# Substitutions in a minibinder against a DUF1697 domain-containing protein

The target is a DUF1697 domain-containing protein from Pseudomonadota.

Target sequence: MNTQTFIAFLRGVMPSGKNAVKMADIRRVLSDSGLQNVRTWIQSGNIAFETASSAADSAAHIHERLQTQLNVDLAVIVKTPAELQQILAENPFTGEAYDGKRVFFALANQPLADTAGLAAQDFGDEKLRICPQAAYMYIPQDASRSKLGNAFLEKQLGIRLTTRNENTLRKMITF

Starting binder sequence: MDKEVKEIVDSVLKKYKGLYSKEILEEAYKKLKKLGLKPYLSKEGFNSFVDNDPEYLKKFLKQ

Here is the predicted structure of the unmutated complex.
Amino acid sequence: MNTQTFIAFLRGVMPSGKNAVKMADIRRVLSDSGLQNVRTWIQSGNIAFETASSAADSAAHIHERLQTQLNVDLAVIVKTPAELQQILAENPFTGEAYDGKRVFFALANQPLADTAGLAAQDFGDEKLRICPQAAYMYIPQDASRSKLGNAFLEKQLGIRLTTRNENTLRKMITF
Amino acid sequence: MDKEVKEIVDSVLKKYKGLYSKEILEEAYKKLKKLGLKPYLSKEGFNSFVDNDPEYLKKFLKQ
Repeated sequence: MNTQTFIAFLRGVMPSGKNAVKMADIRRVLSDSGLQNVRTWIQSGNIAFETASSAADSAAHIHERLQTQLNVDLAVIVKTPAELQQILAENPFTGEAYDGKRVFFALANQPLADTAGLAAQDFGDEKLRICPQAAYMYIPQDASRSKLGNAFLEKQLGIRLTTRNENTLRKMITF
Repeated sequence: MDKEVKEIVDSVLKKYKGLYSKEILEEAYKKLKKLGLKPYLSKEGFNSFVDNDPEYLKKFLKQ
């Protein structure tokens, strides 16, 4: 069986509390479970690995192993580098009108749809675009007081999401 | 506020001007320090903590 590179994004890793986890422990647990070439980037839980299993089976496997071995309950979104490249290429908030550092990418294990009619909603200076591959959020000011964000989209769309910035996605593509 | 801490917060504030207030970044740094979370206390470590999901900082401060 041929192995393939995947990127897992953990939803809701925290420095302390119930879902606190050390990246070194994640690398150890997942390597011991049979995933190959396990590497992590920064503390938010961005994991590169190789496996012959599918993306869906990998998401379930990672969630189960971290839960049983590290006592955390973190949803796991899995993408290939090619999927991340496509997500970045289809970012609608580019060019001189936008500061790319203020674009955020909400990821899911399933195609997204605007089931809540958010395209008709006015977010002021903030922008939202929901595409099958990702939701794109432009947050030009004060992210701590923004109407947009991961929790807002999860509530509106009824699915689990995790959000990253462009720098992290680009890092993981070539990691 | 310690001069070194001020420099770390100011550098991140300049990088993310408009996204986060100085008060919120200072509060986050103080909490990380109080909890003894050393990997987050360097300039690079604090930057990587802030360079994340916008709600991450907000949730951390609620804890």

Every structure and outcome here is a computed prediction, and none comes from measurement.

## 1. D53N and Y56A

Problem: The template, meaning the best design so far, is initially the starting binder. Is predicted binding preserved with D53N and Y56A?

Solution: Yes, essentially, and the template stays. Binder loop residue 53 stops packing on target T163, and alanine in helix 4 loses most of the tyrosine's contact with target M14 and P15. New hydrogen bonds, from the binder's D51 backbone to target N165 and from binder N52 to target T168, may compensate.

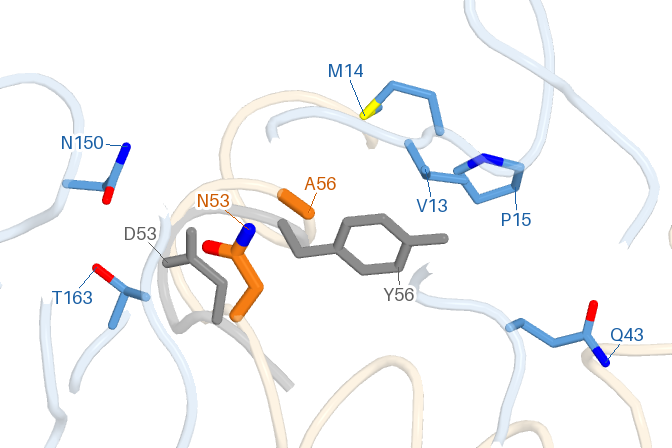
Y56A and D53N near target M14, P15 and T163, with old side chains gray, new ones orange and target residues blue. Throughout, dashed lines are the polar contacts of just the one model drawn; the text follows the consensus of the predictions, so the two can differ.

## 2. D53E

Problem: Would one anticipate weaker binding from D53E than from the template?

Solution: No, comparable binding is predicted, and the substitution is not kept. Glutamate retains the charge and still rests on target T163, which suggests there is room for its extra length.

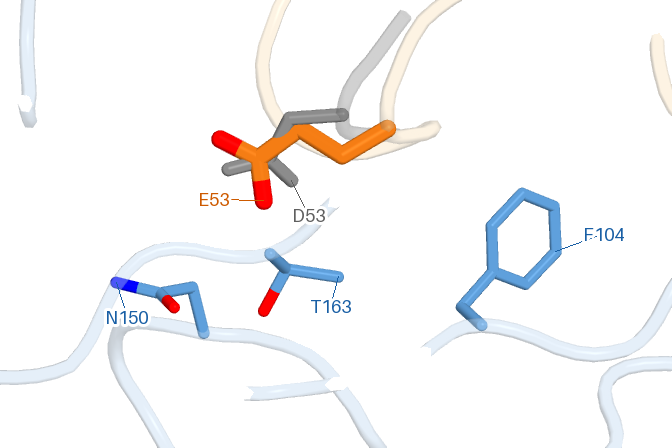
D53E beside target F104, N150 and T163.

## 3. P54G and Q63M

Problem: Does the variant with P54G and Q63M outperform the template?

Solution: No, it is predicted to underperform. In the template, binder P54 lies against target F104 and A143, and binder Q63 hydrogen-bonds to target S16. The variant cannot be placed reliably, but either glycine's flexibility or the loss of glutamine's amide could be responsible.

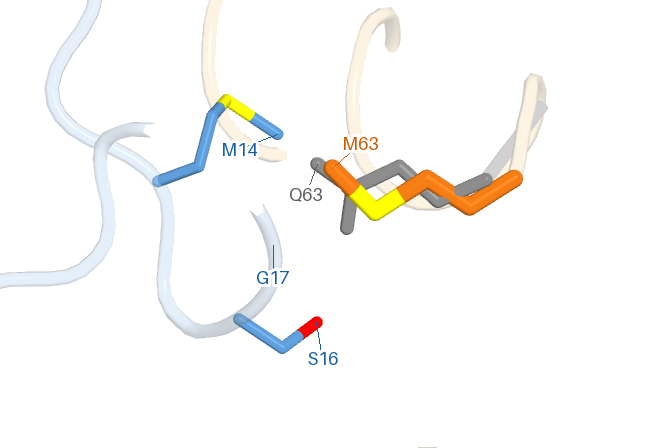
Q63M, overlaid on the template's pose, near target M14, S16 and G17.

## 4. G18Q, P54D and F60V

Problem: How should the variant with G18Q, P54D and F60V rank against the template?

Solution: Below it in predicted binding, with no dependable bound arrangement. The template's G18 makes a backbone hydrogen bond with target D142, and its F60 covers target M14 and P15. Glutamine may strain the loop, valine offers less surface, and aspartate would put charge against target F104. This step cannot separate those effects.

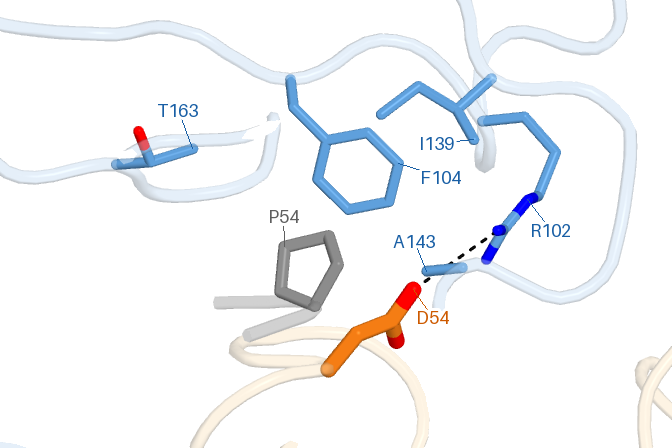
P54D near target R102, F104 and A143.

## 5. L19D, S42P and D53N

Problem: Is binding preserved with L19D, S42P and D53N?

Solution: No, predicted binding is reduced, and the variant's placement is uncertain. Binder L19 packs against target R102 and A143, a role for which a short, charged aspartate seems poorly suited. D53N is tolerated alongside Y56A in step 1. Binder S42 has no lasting target contact, though proline could distort its loop.

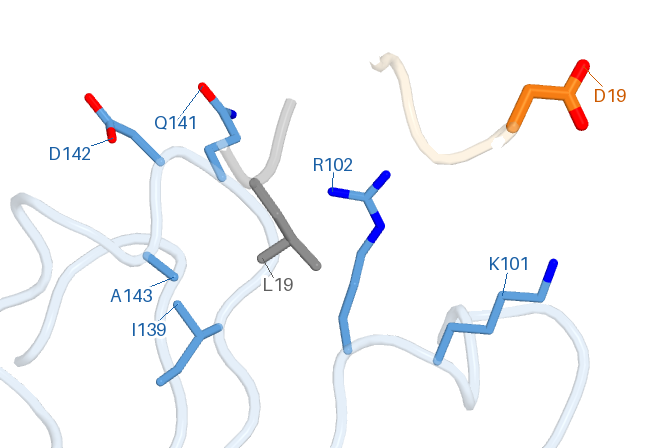
L19D, overlaid on the template's pose, near target R102, I139 and A143.

## 6. L19Y and Y56E

Problem: Would one expect L19Y with Y56E to bind less well than the template?

Solution: Yes, weaker binding is expected. No trustworthy complex emerges, so the reasons are tentative. Tyrosine may crowd the leucine's site by target R102 and A143, while glutamate replaces an aromatic ring with charge beside the nonpolar target M14 and P15.

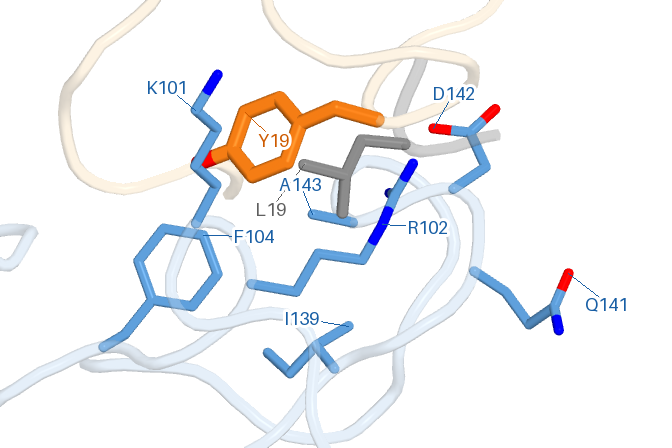
L19Y near target R102, F104 and A143.

## 7. L35H and N52Y

Problem: Does the variant with L35H and N52Y outperform the template?

Solution: No, it underperforms in the prediction and finds no clear position on the target. Binder L35 only grazes target S16, as binder N52 does target S44, F104 and N165. Such light contacts explain little, although a tyrosine ring may be too bulky here.

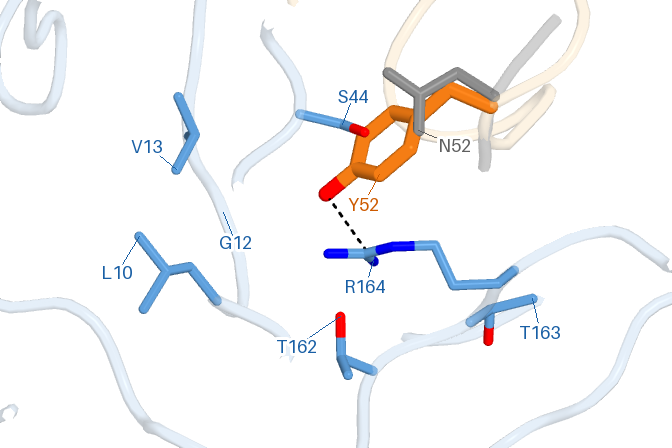
N52Y near target V13, S44 and R164.

## 8. E55Y, Y56S and Q63N

Problem: Where does the variant with E55Y, Y56S and Q63N rank against the template?

Solution: Below it in modelled binding, with its contacts unresolved. The template's E55 hydrogen-bonds to the backbone of target N150 and A151, its Y56 covers target M14 and P15, and its Q63 bonds to target S16. A ring at 55 and shorter side chains at 56 and 63 could disturb any of these.

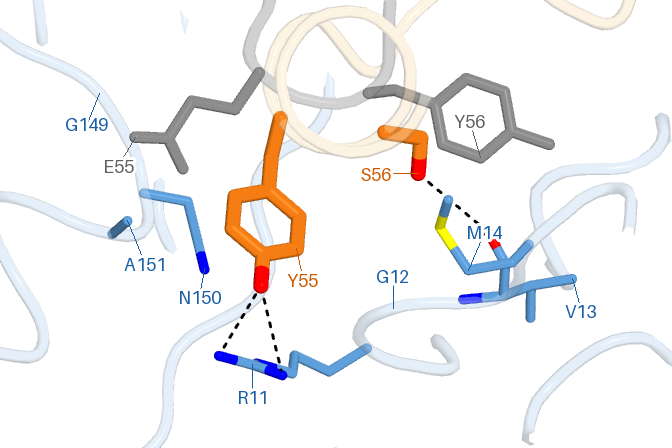
E55Y and Y56S near target M14, N150 and A151.

## 9. Y20P and K59F

Problem: Is binding preserved with Y20P and K59F?

Solution: No, it is predicted to fall, and no reliable pose results. K59F removes a positive charge near target R11, which might seem helpful. However, Y20P takes away the ring lying on target A143 and constrains the binder's loop, possibly outweighing any benefit.

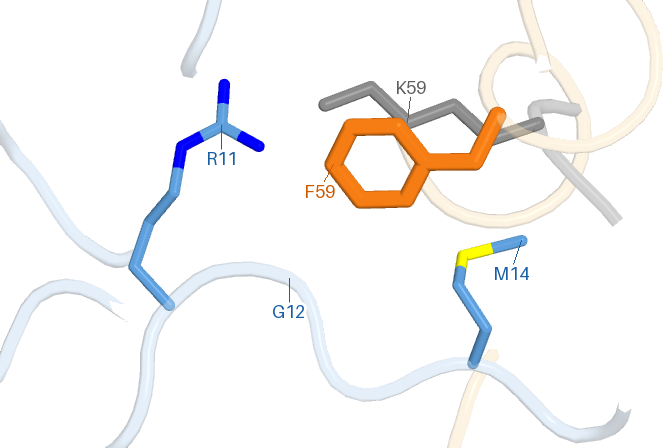
K59F beside target R11, G12 and M14.

## 10. L35P and P39E

Problem: Would one anticipate weaker binding with L35P and P39E?

Solution: No, far better binding is predicted, and this variant becomes the template. Binder P39 has no steady target contact, whereas E39 forms a salt bridge with target K22 and packs against target Q43. Binder P35 gives up a faint contact with target S16.

Elsewhere, binder Y16 gains packing on target K101 and a hydrogen bond to target N165, and the binder's G36 backbone bonds to target K22, while binder D51 and E55 lose some contacts. The new charge pair is a plausible contributor, but moving a proline may also reshape the loop, and neither substitution is tested alone.

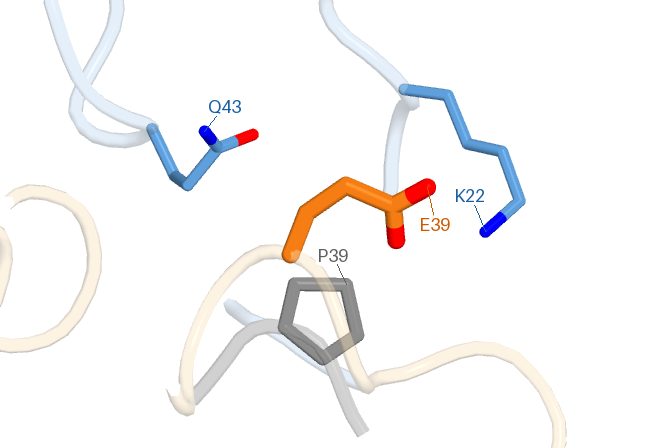
P39E with target K22 and Q43.

## 11. L37Y, E44F and K59F

Problem: Does the variant with L37Y, E44F and K59F outperform the new template?

Solution: No, it is predicted to underperform by a wide margin, with no credible placement. The template's L37 sits on target P15, while its E44 and K59 make only glancing contacts. The added rings may crowd the interface, but no single one can be blamed.

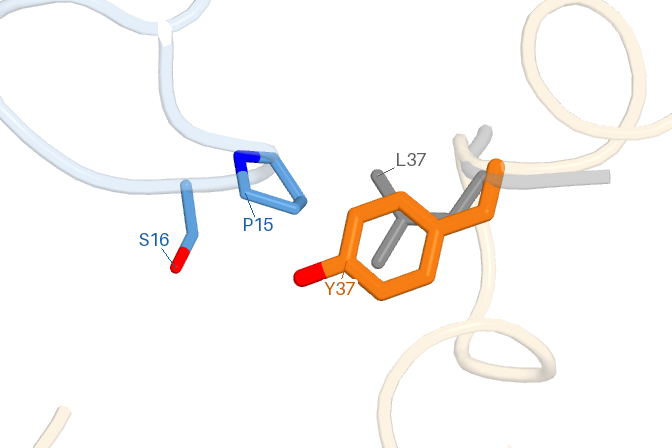
L37Y, overlaid on the template's pose, beside target P15 and S16.

## 12. Y56F

Problem: How should Y56F rank against the template?

Solution: Far below it in predicted binding. Phenylalanine still packs against target M14 but lacks the hydroxyl that hydrogen-bonds to the backbone of target V13. Binder D51 also loses its salt bridge with target R164. The hydroxyl therefore appears to help position the binder. The starting design lacks this hydrogen bond, which may explain why Y56A is tolerated in step 1.

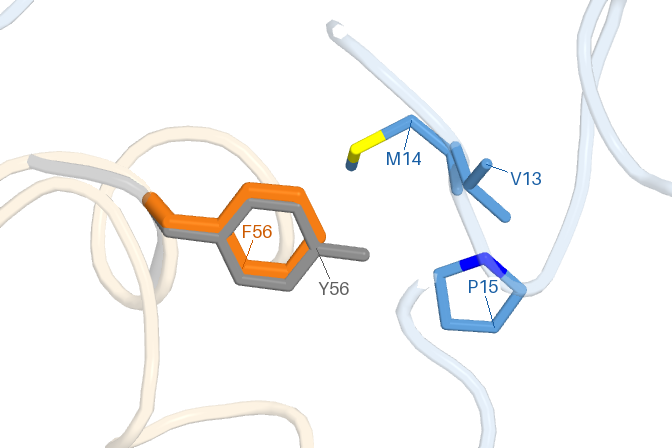
Y56F beside target V13, M14 and P15.

## 13. I24L

Problem: Is binding preserved with I24L?

Solution: Predicted binding is preserved and improved, so I24L enters the template. Both side chains, in binder helix 2, merely brush target S144, so the contacts do not explain the gain.

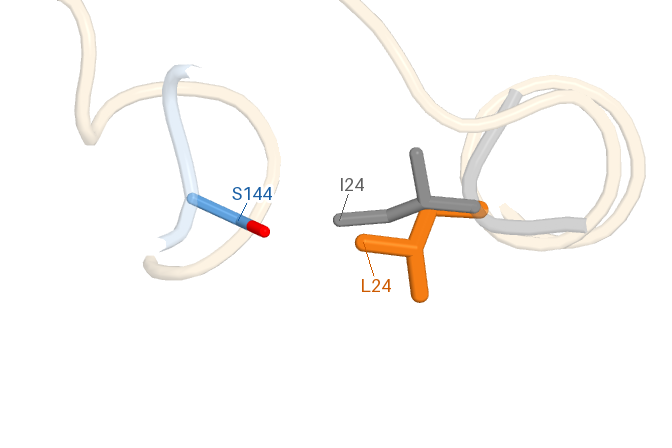
I24L near target S144.

## 14. P35L, F49L and E55N

Problem: Would one expect weaker binding with P35L, F49L and E55N?

Solution: No, better binding is expected, and all three are carried forward. In this template binder E55 only skims target S146 and L148, whereas N55 hydrogen-bonds to the L148 backbone. Its amide, unlike a carboxylate, can donate a hydrogen bond, which may suit this site.

Binder L49 has less contact with target P15 than phenylalanine does, and the restored binder L35 grazes target S16. Binder K15, E44 and N52 gain contacts with target K101, I42 and R164 respectively. The credit belongs to the combination.

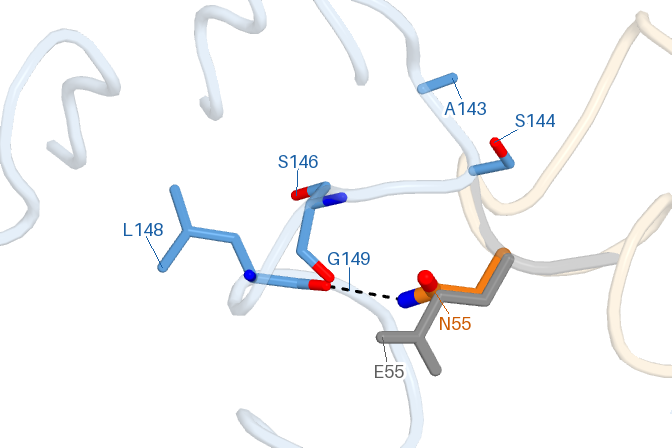
E55N near target S146, L148 and G149.

## 15. L19S and E39D

Problem: Does the variant with L19S and E39D outperform the template?

Solution: No, it is predicted to underperform. Binder S19 keeps the backbone hydrogen bond with target A143 but loses leucine's packing on target R102, F104, I139 and A143. Binder D39 still meets target Q43, so the lost nonpolar contact is the likelier cause.

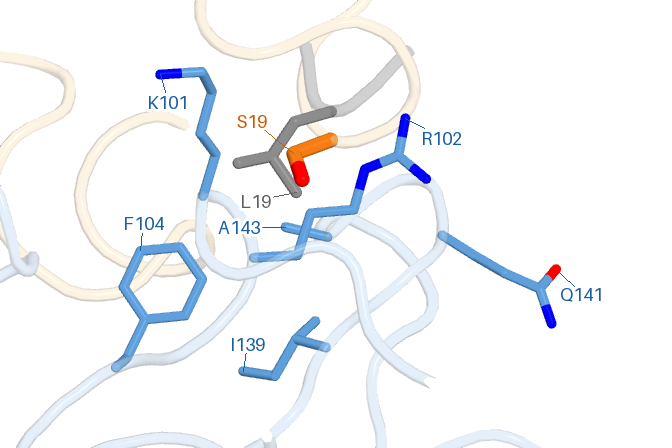
L19S near target R102, F104, I139 and A143.

## 16. Y16W and N52H

Problem: Where does the variant with Y16W and N52H rank against the template?

Solution: Below it in computed binding. Binder W16 lies against target K101, F104 and N165 but loses tyrosine's hydrogen bond to N165. Histidine at binder position 52 loosens the contact with target R164, and binder D51 loses its bond to target N46. Extra packing apparently fails to replace these polar interactions.

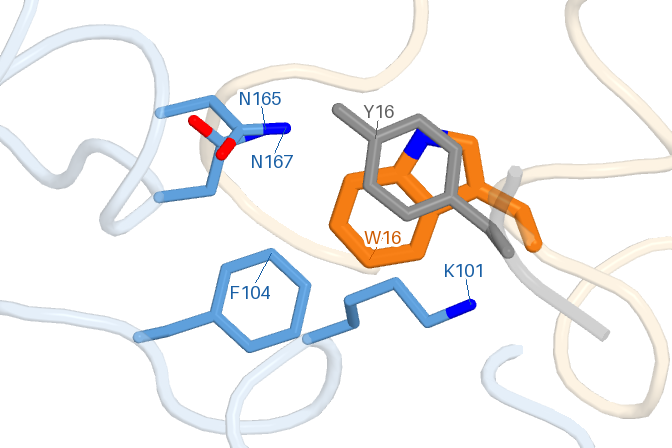
Y16W near target K101, F104 and N165.

## 17. E39T and D51W

Problem: Is binding preserved with E39T and D51W?

Solution: No, predicted binding is greatly reduced. Binder D51 hydrogen-bonds to target S44, N46 and T168 and forms a salt bridge with target R164. Bulky, uncharged tryptophan retains only a backbone bond to target N165. The binder shifts, its Y16 loses its contacts, and its T39 meets target P15. Losing the aspartate's network probably matters most, though the step does not isolate it.

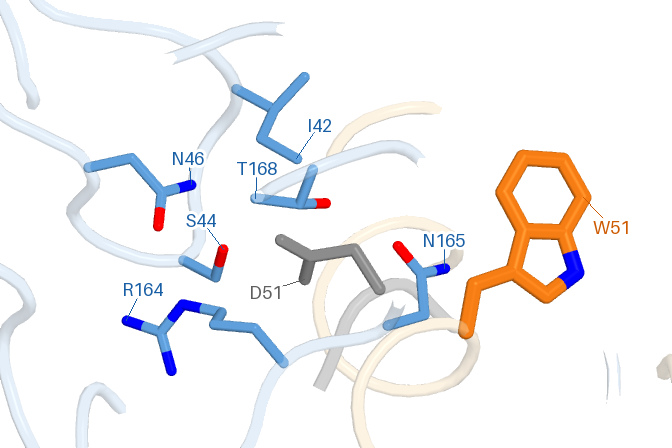
D51W among target S44, N46, R164 and T168.

## 18. N52M

Problem: Would one anticipate weaker binding from N52M?

Solution: No, comparable binding is predicted, and the template stays. Methionine keeps the contact with target R164 and adds one with target S44, while binder N55 loses its bond to target L148. A flexible chain may fit here more easily than the rings of steps 7 and 16.

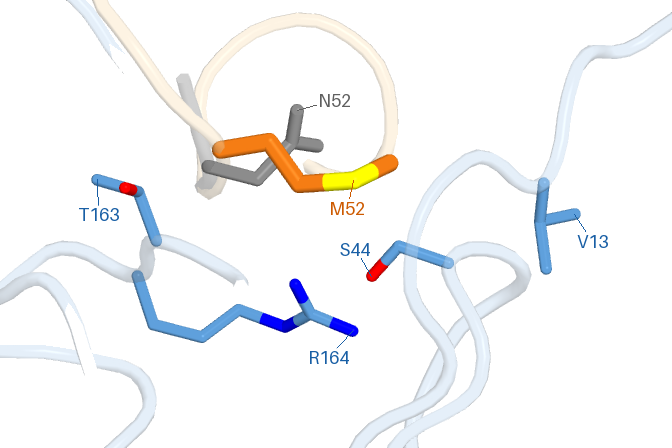
N52M near target S44, T163 and R164.

## What this target wants from a binder

The best design comes from step 14 and is predicted to bind far better than the start. It carries I24L, P39E, F49L and E55N, with position 35 back to leucine.

Final sequence: MDKEVKEIVDSVLKKYKGLYSKELLEEAYKKLKKLGLKEYLSKEGFNSLVDNDPNYLKKFLKQ

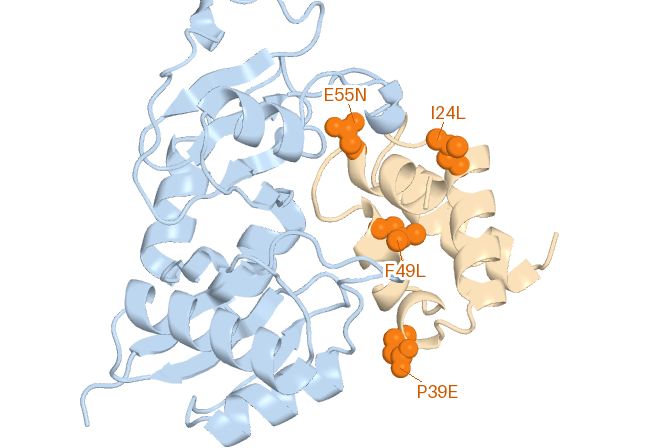
The final complex, with the target pale blue, the binder pale orange and side chains that differ from the start as orange spheres.

The predictions favor tyrosine at binder position 56, where it both covers target M14 and bonds to the backbone of target V13. A single substitution also supports leucine over isoleucine at 24, for reasons that remain unclear.

Combined substitutions point, less firmly, to aspartate at binder position 51 for the polar site around target R164, leucine at 19 for the patch around target F104 and I139, and tyrosine at 16 for target N165. Glutamate at 39 and asparagine at 55 both accompany predicted gains, although the final design keeps binder E39's contact with target Q43 without the salt bridge to target K22. Binder L32, L37, Y40 and F60 provide nonpolar surface around target P15, and binder P54 rests on target F104.

The models tolerate methionine at binder position 52 and, in the starting design, glutamate at 53. They disfavor removing the hydroxyl at 56 once it is engaged. They also disfavor variants that replace binder L19 or P54, or that put rings at 51 or 52.